Student: The target is a DUF2314 domain-containing protein from Variovorax paradoxus: MHFELDDGEALHEEAPETFYIPPREQRANLQPGQLAKLVFRIEHDETVDVERMWVIVEEVTATGYVGSLNSQPVSTDELQIGALVPFGPEHIIQIYDDE

The starting binder is a nanobody: QVQLVETGGGLVQAGGSLRLSCVASGGLSLISAVGWFRQAPGKERDFVAGITGVLGSTYYQDSVKGRFTISRDNAKNTVYLQMNSLKPEDTAVYYCKAILANYPGGDGIEVVWGRGTLVTVSS

Folding the sequences together gives this model.
Amino acid sequence: MHFELDDGEALHEEAPETFYIPPREQRANLQPGQLAKLVFRIEHDETVDVERMWVIVEEVTATGYVGSLNSQPVSTDELQIGALVPFGPEHIIQIYDDE
Amino acid sequence: QVQLVETGGGLVQAGGSLRLSCVASGGLSLISAVGWFRQAPGKERDFVAGITGVLGSTYYQDSVKGRFTISRDNAKNTVYLQMNSLKPEDTAVYYCKAILANYPGGDGIEVVWGRGTLVTVSS
């Protein structure tokens, strides 16, 4: 099972008036327990599916984050809730606001 | 369905200790993170401490660092908050909150709150 994360900053730069992401200051300063939405490109069989899924920040690293998948993919069962996902501020398209 | 029940609250003198428990019916395996929050009379509910579900990373509000410890016991489906060196400012109703794992087709974040347990710290 292979997946890649889309670069949300690149998506914003391509469509700045229609594809909105949180400011980099917010995306670069997440703490454990916060949730971020990422764009997964999931390769399986003969297809590639794109899913926007939530991860919970488990750990802040020198280069970004390690999250755990909090959404079960629709397109495959080979990637499961709890899977560890390395990511960076550039991959974040949304931050959960509890209030 | 996941339900959370807090226990362990009570009256304690300043400098004392209490241990709160948050028991998750339905088990911790459905829970991606657990946090403790507190609400003093007339105040908004404030974050206290949390623990992540996979790596078990812990995180604390600055005012409780070094005094409070969050931990979990997966065999008992329980998350604990050990509160030491209690101050009158710690008086509040303490709530646990869980972030649930989200099944296919869900695009939101599902959370569950417990009913709360009262902690009163007398001077």

Where do they meet?

Tutor: All structures and binding outcomes here are computed, with nothing measured. Numbering is sequential along each chain, not by an antibody scheme.

The site spans strands and loops. The binder's CDR2 gathers around target Glu58, hydrogen bonding to it through Thr52, Ser57 and the backbones of Val54 and Leu55. In CDR1, Ser32 bonds to target Asn70. The CDR3 backbone bonds to target Asn70 and Gln72, while its Ile99 and Ile109 cover a hydrophobic patch of target Leu35, Trp54, Ile56 and Tyr96. Salt bridges join binder Lys97 to target Asp98, and binder Asp107 to target Lys37.

Student: Is the variant with V54H, Y59Q and K97H worse at binding than the starting design?

Tutor: Yes, it is predicted to be worse. Binder His54 reaches target Ile81 but lacks valine's backbone bond to target Glu58 and its contact with Leu84. Gln59 leaves target Pro32 and Gly33 for Gln31. His97, shorter than lysine and mostly uncharged, loses the salt bridge to target Asp98. Any of these could contribute.

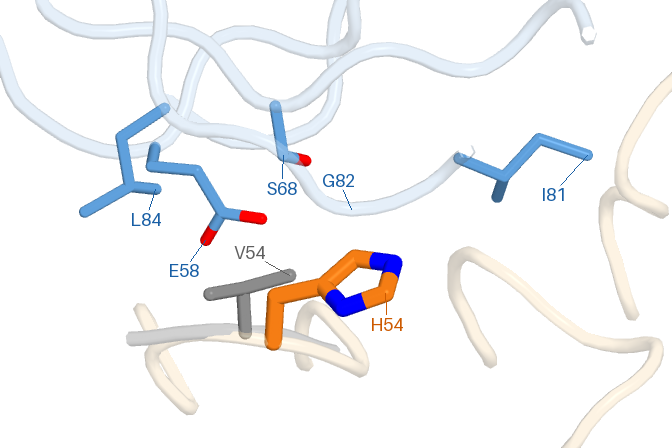
V54H beside target Glu58, Ser68, Ile81, Gly82 and Leu84, with the old side chain gray, the new one orange and target residues blue. Each close-up shows one of several predicted models, with close polar atoms joined by dashes; the text counts only contacts that most of the models share.

Student: Would S32Y, A33F and N102S together bind better or worse than the start?

Tutor: Worse, by prediction. Binder Tyr32 rests against target Ile81, giving up serine's contact with Ile56 and hydrogen bond to Asn70. Phe33 reaches target Pro32 and Gly33, and Ser102 keeps the backbone bonds to target Asn70 and Gln72. Position 32 is the likeliest cause, though it is not isolated.

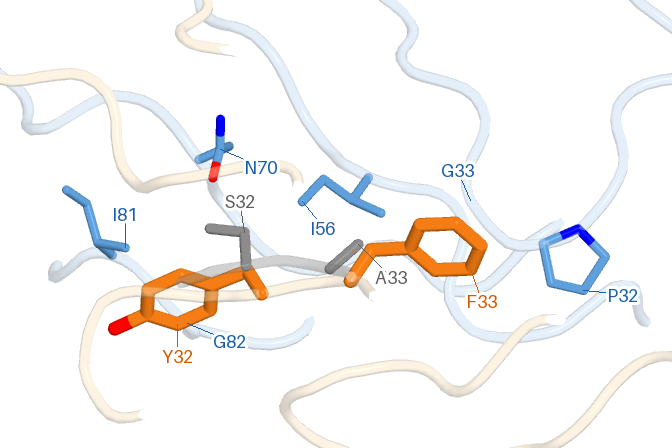
S32Y and A33F among target Pro32, Gly33, Ile56, Asn70 and Ile81.

Student: How does I109V look for binding?

Tutor: Unremarkable, with predicted binding about the same, so the starting design stays. Valine is a carbon smaller yet still meets target Leu35, Trp54 and Tyr96, suggesting the patch accepts either branched side chain. Binder Tyr103 also gains contact with target Gln72 and Ile81, to no evident benefit.

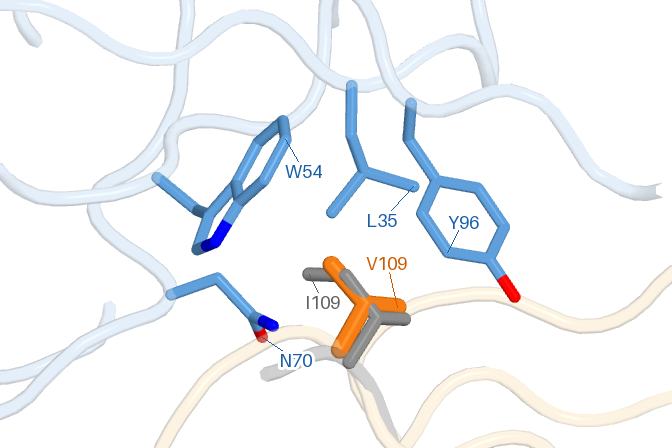
I109V with target Leu35, Trp54, Asn70 and Tyr96.

Student: What about A33Y? Is it worth making?

Tutor: Probably, yes. A gain in binding is predicted, making this the best design so far. Binder Ala33 only grazes target Ile56, whereas tyrosine lies against target Gly33. Glycine leaves its backbone accessible, which may suit a flat ring.

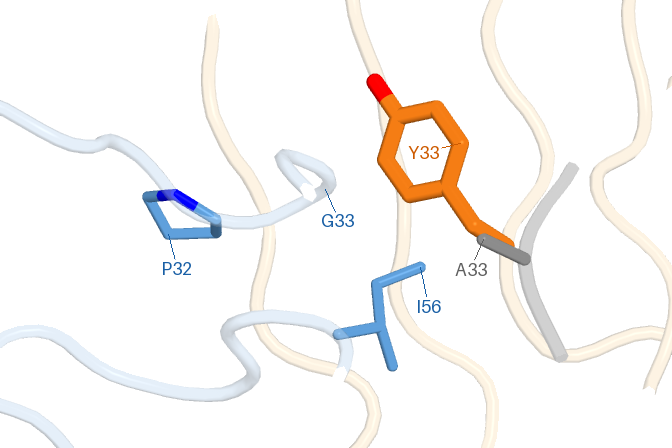
A33Y near target Pro32, Gly33 and Ile56.

Student: With Tyr33 carried forward, does adding T52A, G56A and V111I make binding worse?

Tutor: Yes, far worse in the prediction. Binder Ala52 lacks the hydroxyl that bonds to target Glu58. Val54 also loses its bond and packing with that glutamate, and Ala56 loses glycine's faint contact. Ile111 gains packing with target Leu35, Tyr96 and Asp98, so the damage probably lies in CDR2.

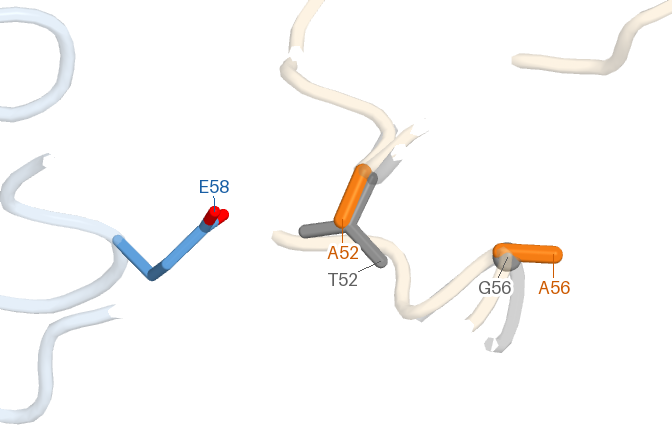
T52A and G56A around target Glu58, with the old binder laid onto the new pose.

Student: Would Y33N bind better or worse than the best design so far?

Tutor: Neither; it is expected to bind about the same, and Tyr33 stays. Asn33 contacts target Ile56 instead of Gly33, while binder Tyr59 picks up target Gly33. That exchange may compensate, so a ring does not seem essential at position 33.

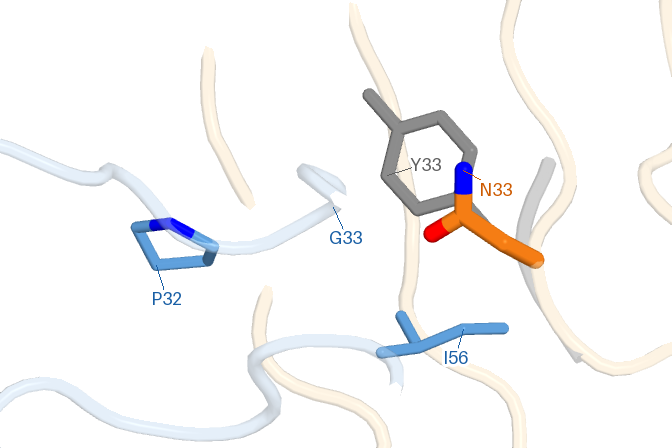
Y33N beside target Pro32, Gly33 and Ile56.

Student: How do G53L, G56A and Y59F look?

Tutor: Neutral, with computed binding unchanged, and none is kept. Binder Leu53 and Ala56 only brush target Glu58, as the glycines do. Phe59 retains the contacts with target Gln31 and Pro32, suggesting that the tyrosine hydroxyl adds little.

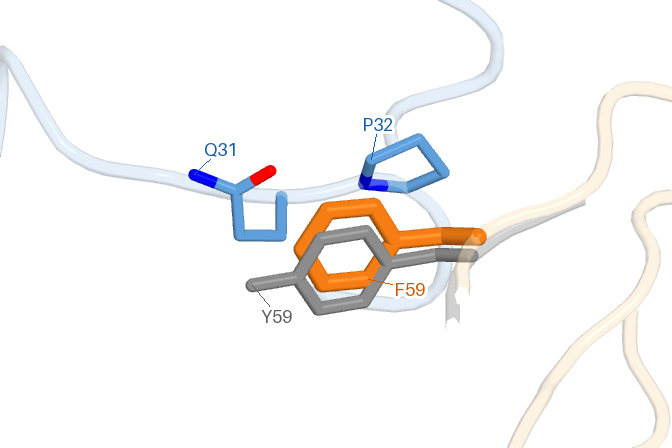
Y59F next to target Gln31 and Pro32.

Student: Are I99D, P104I and G105S worth making?

Tutor: Probably not; binding is predicted to fall sharply. Binder Ile99 sits against target Leu35, which Asp99 hardly reaches, and neighbouring Leu100 loses its backbone bond to target Asn70. Positions 104 and 105 have little contact before or after. The likely cost is placing a charge, which prefers water, at a hydrophobic patch.

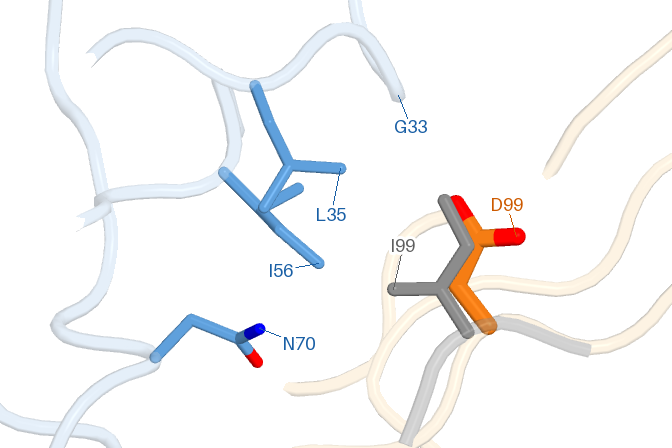
I99D with target Gly33, Leu35, Ile56 and Asn70.

Student: Is the Y103H variant a worse binder than the best design so far?

Tutor: No, it is modelled as equivalent, and Tyr103 stays. Either ring only skims target Gln72. Binder Asn102 loses its backbone bond to that glutamine, apparently a tolerable loss.

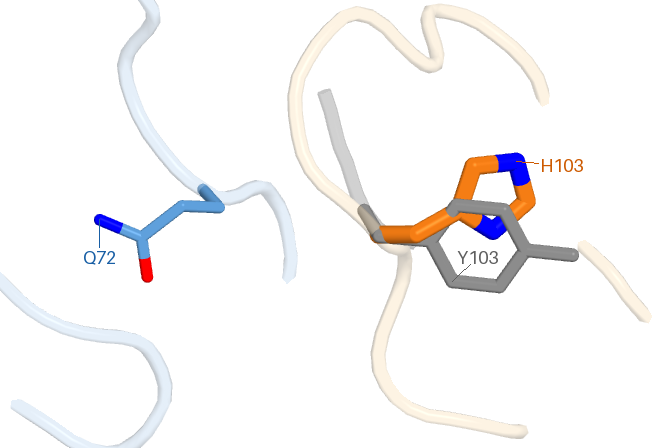
Y103H beside target Gln72.

Student: Would Y59R with D107P bind better or worse?

Tutor: About the same, by prediction, so neither is kept. Binder Arg59 holds on to target Gln31 but not Pro32. In the best design so far, Asp107 shows only a glancing contact with target Trp54 and no salt bridge, so proline, which has no steady contact, may have little to lose.

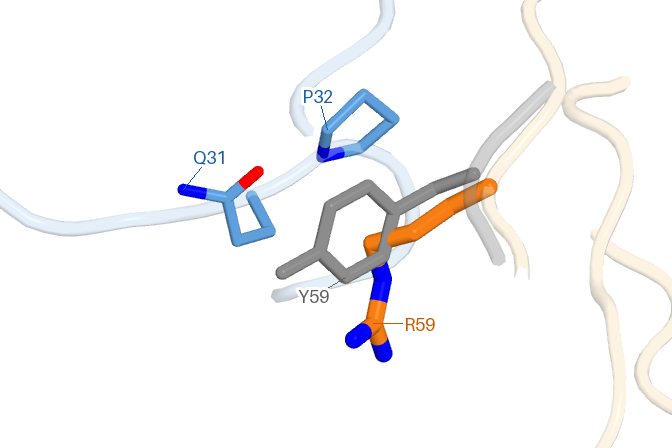
Y59R near target Gln31 and Pro32.

Student: How does the combination of S57T, A101G and I109V look?

Tutor: Promising: predicted binding improves, and all three are carried forward. Binder Thr57 keeps serine's bond to the backbone of target Glu58 and, with an extra methyl group, also meets target Pro32. Gly101 largely gives up target Ile81. Val109 keeps the hydrophobic patch, and Val111 gains contact with target Tyr96. Since I109V alone is neutral earlier, Thr57 is a plausible contributor, but no variant isolates it.

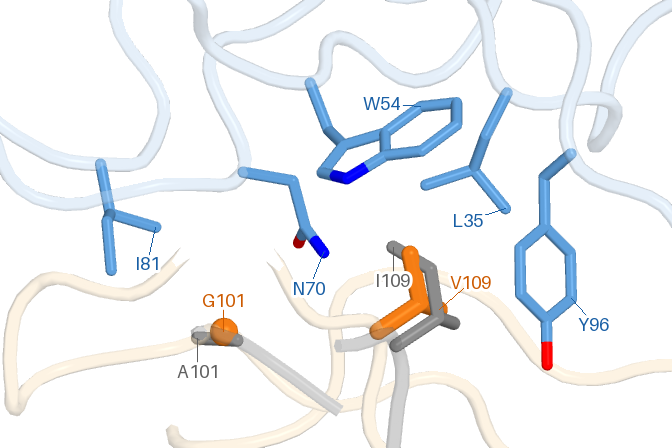
I109V and A101G with target Leu35, Trp54, Asn70, Ile81 and Tyr96.

Student: Is T57L worth it?

Tutor: Not for binding; no change is expected, and Thr57 stays. Leucine loses the bond to target Glu58 and the contact with Pro32, but leans on target Glu59, while binder Leu30 reaches target Ile81. The new packing may offset the losses.

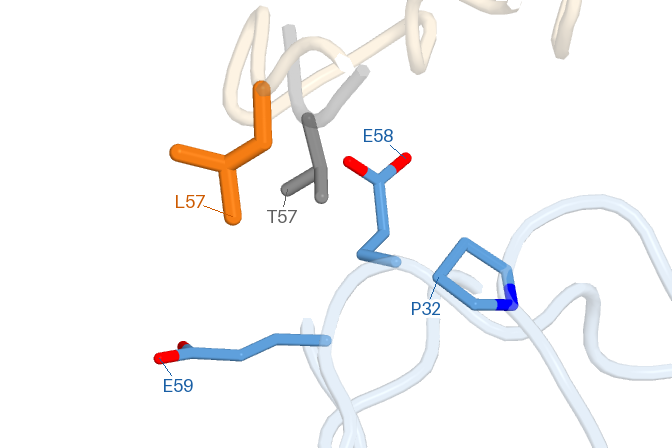
T57L among target Pro32, Glu58 and Glu59.

Student: Is the variant with G53V and G56F worse than the best design so far?

Tutor: Yes, its predicted binding is weaker. Both binder positions have only marginal contact with target Glu58 before and after, so the contacts do not explain the drop.

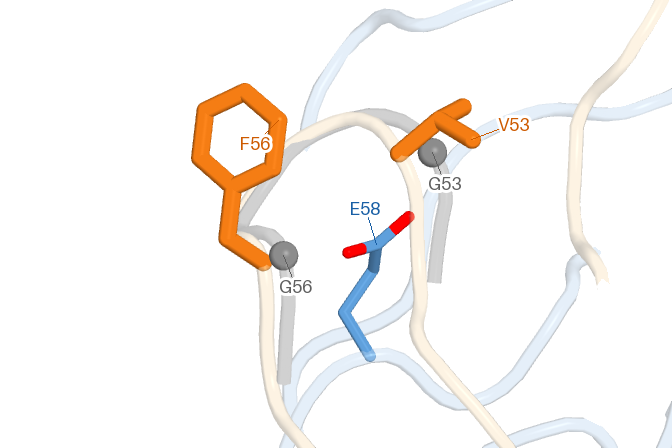
G53V and G56F near target Glu58.

Student: Would G53M with P104Y bind better or worse?

Tutor: Better, according to the prediction, and this becomes the best design so far. Binder Met53 just grazes target Glu58, as glycine does, and neither proline nor tyrosine at 104 holds a steady contact. The contacts offer no explanation, and neither substitution can take the credit alone.

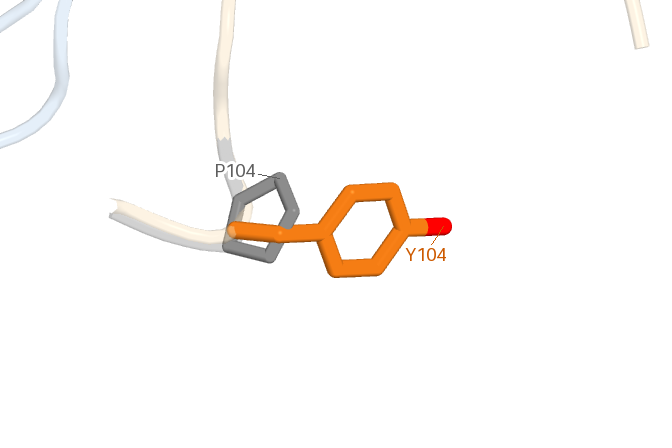
P104Y, with no target residue close enough to be drawn.

Student: How do T52K, G56Y and N102T look?

Tutor: Very poor; computed binding deteriorates greatly. The pose shifts, and binder Lys52 bonds to the backbone of target Gly82 instead of to Glu58. Val54 loses its backbone bond to target Glu58 and its packing with Ser68 and Gly82. Tyr56 has no steady contact, while Thr102 keeps the backbone bonds and adds target Ser71. Lysine might seem a natural partner for glutamate, but its length probably disrupts the fit of CDR2.

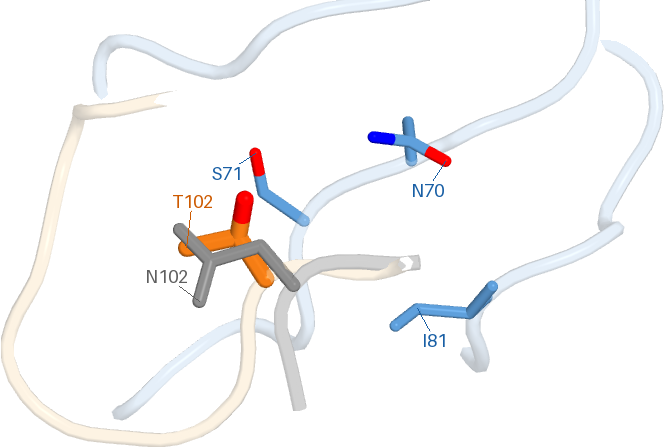
N102T with target Asn70, Ser71 and Ile81.

Student: Would G101R be worthwhile?

Tutor: Not for binding, which is predicted to stay level, so Gly101 remains. Arginine restores the packing against target Ile81 that alanine originally provides, suggesting that this contact matters little.

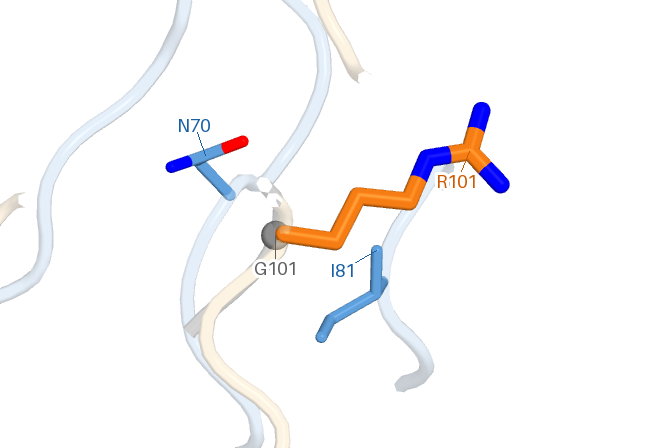
G101R beside target Asn70 and Ile81.

Student: Does T52I with Y59F bind worse than the best design so far?

Tutor: Yes, it is predicted to. Binder Ile52 still touches target Glu58 but cannot replace threonine's hydrogen bond, and the backbones of Val54 and Leu55 lose theirs too. Phe59 moves from target Gln31 and Pro32 to Glu58 and Glu59. Y59F is tolerated in an earlier combination, so suspicion falls on the missing hydroxyl at 52.

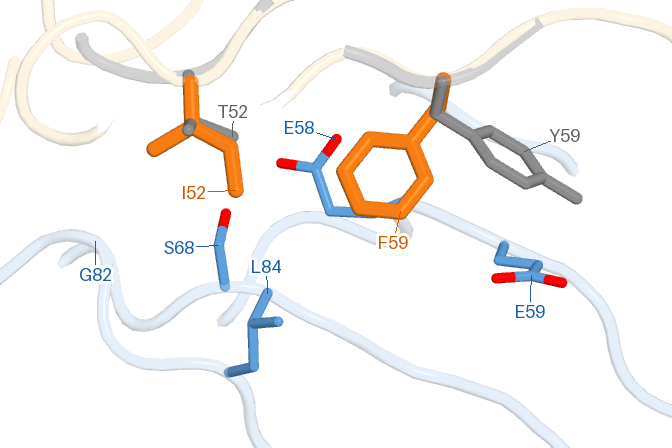
T52I and Y59F with target Glu58, Glu59, Ser68, Gly82 and Leu84, the old binder laid onto the new pose.

Student: Which design is best overall?

Tutor: The one carrying A33Y, G53M, S57T, A101G, P104Y and I109V: QVQLVETGGGLVQAGGSLRLSCVASGGLSLISYVGWFRQAPGKERDFVAGITMVLGTTYYQDSVKGRFTISRDNAKNTVYLQMNSLKPEDTAVYYCKAILGNYYGGDGVEVVWGRGTLVTVSS

Its predicted binding is far better than the start's, and its interface is modelled with confidence.

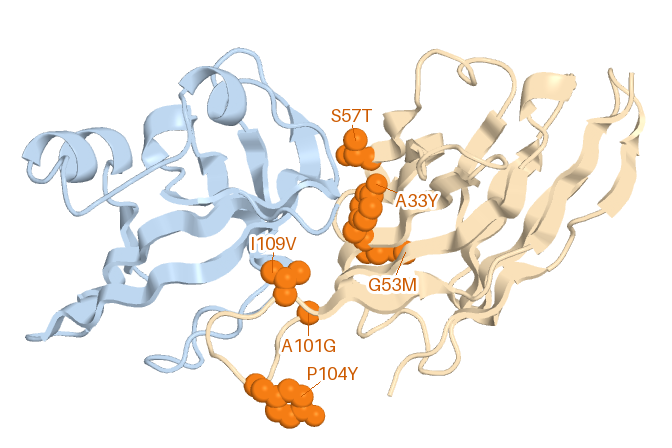
The whole final complex, with the target pale blue, the binder pale orange and side chains that differ from the start as orange spheres.

Student: So what does this target want from a binder?

Tutor: The predictions favor a CDR2 that hydrogen bonds around target Glu58, with a small hydroxyl-bearing residue like Thr52 and with hydrophobic Val54 and Leu55 against target Leu84. Every variant replacing Thr52 loses bonds there and fares worse, though each carries other substitutions.

They also favor branched hydrophobic side chains at binder positions 99 and 109 over the patch around target Leu35, and keeping Ser32 and the CDR3 backbone bonded to target Asn70. At binder position 33, tyrosine beats alanine, and asparagine does about as well as tyrosine. Lys97 opposite target Asp98 seems worth keeping, while binder positions 57, 101 and 103 accept some variety.

The changes to avoid, all inferred from combinations, are replacing Thr52, putting a charge at 99, bulky rings at 32 or 54, and pairing Val53 with Phe56.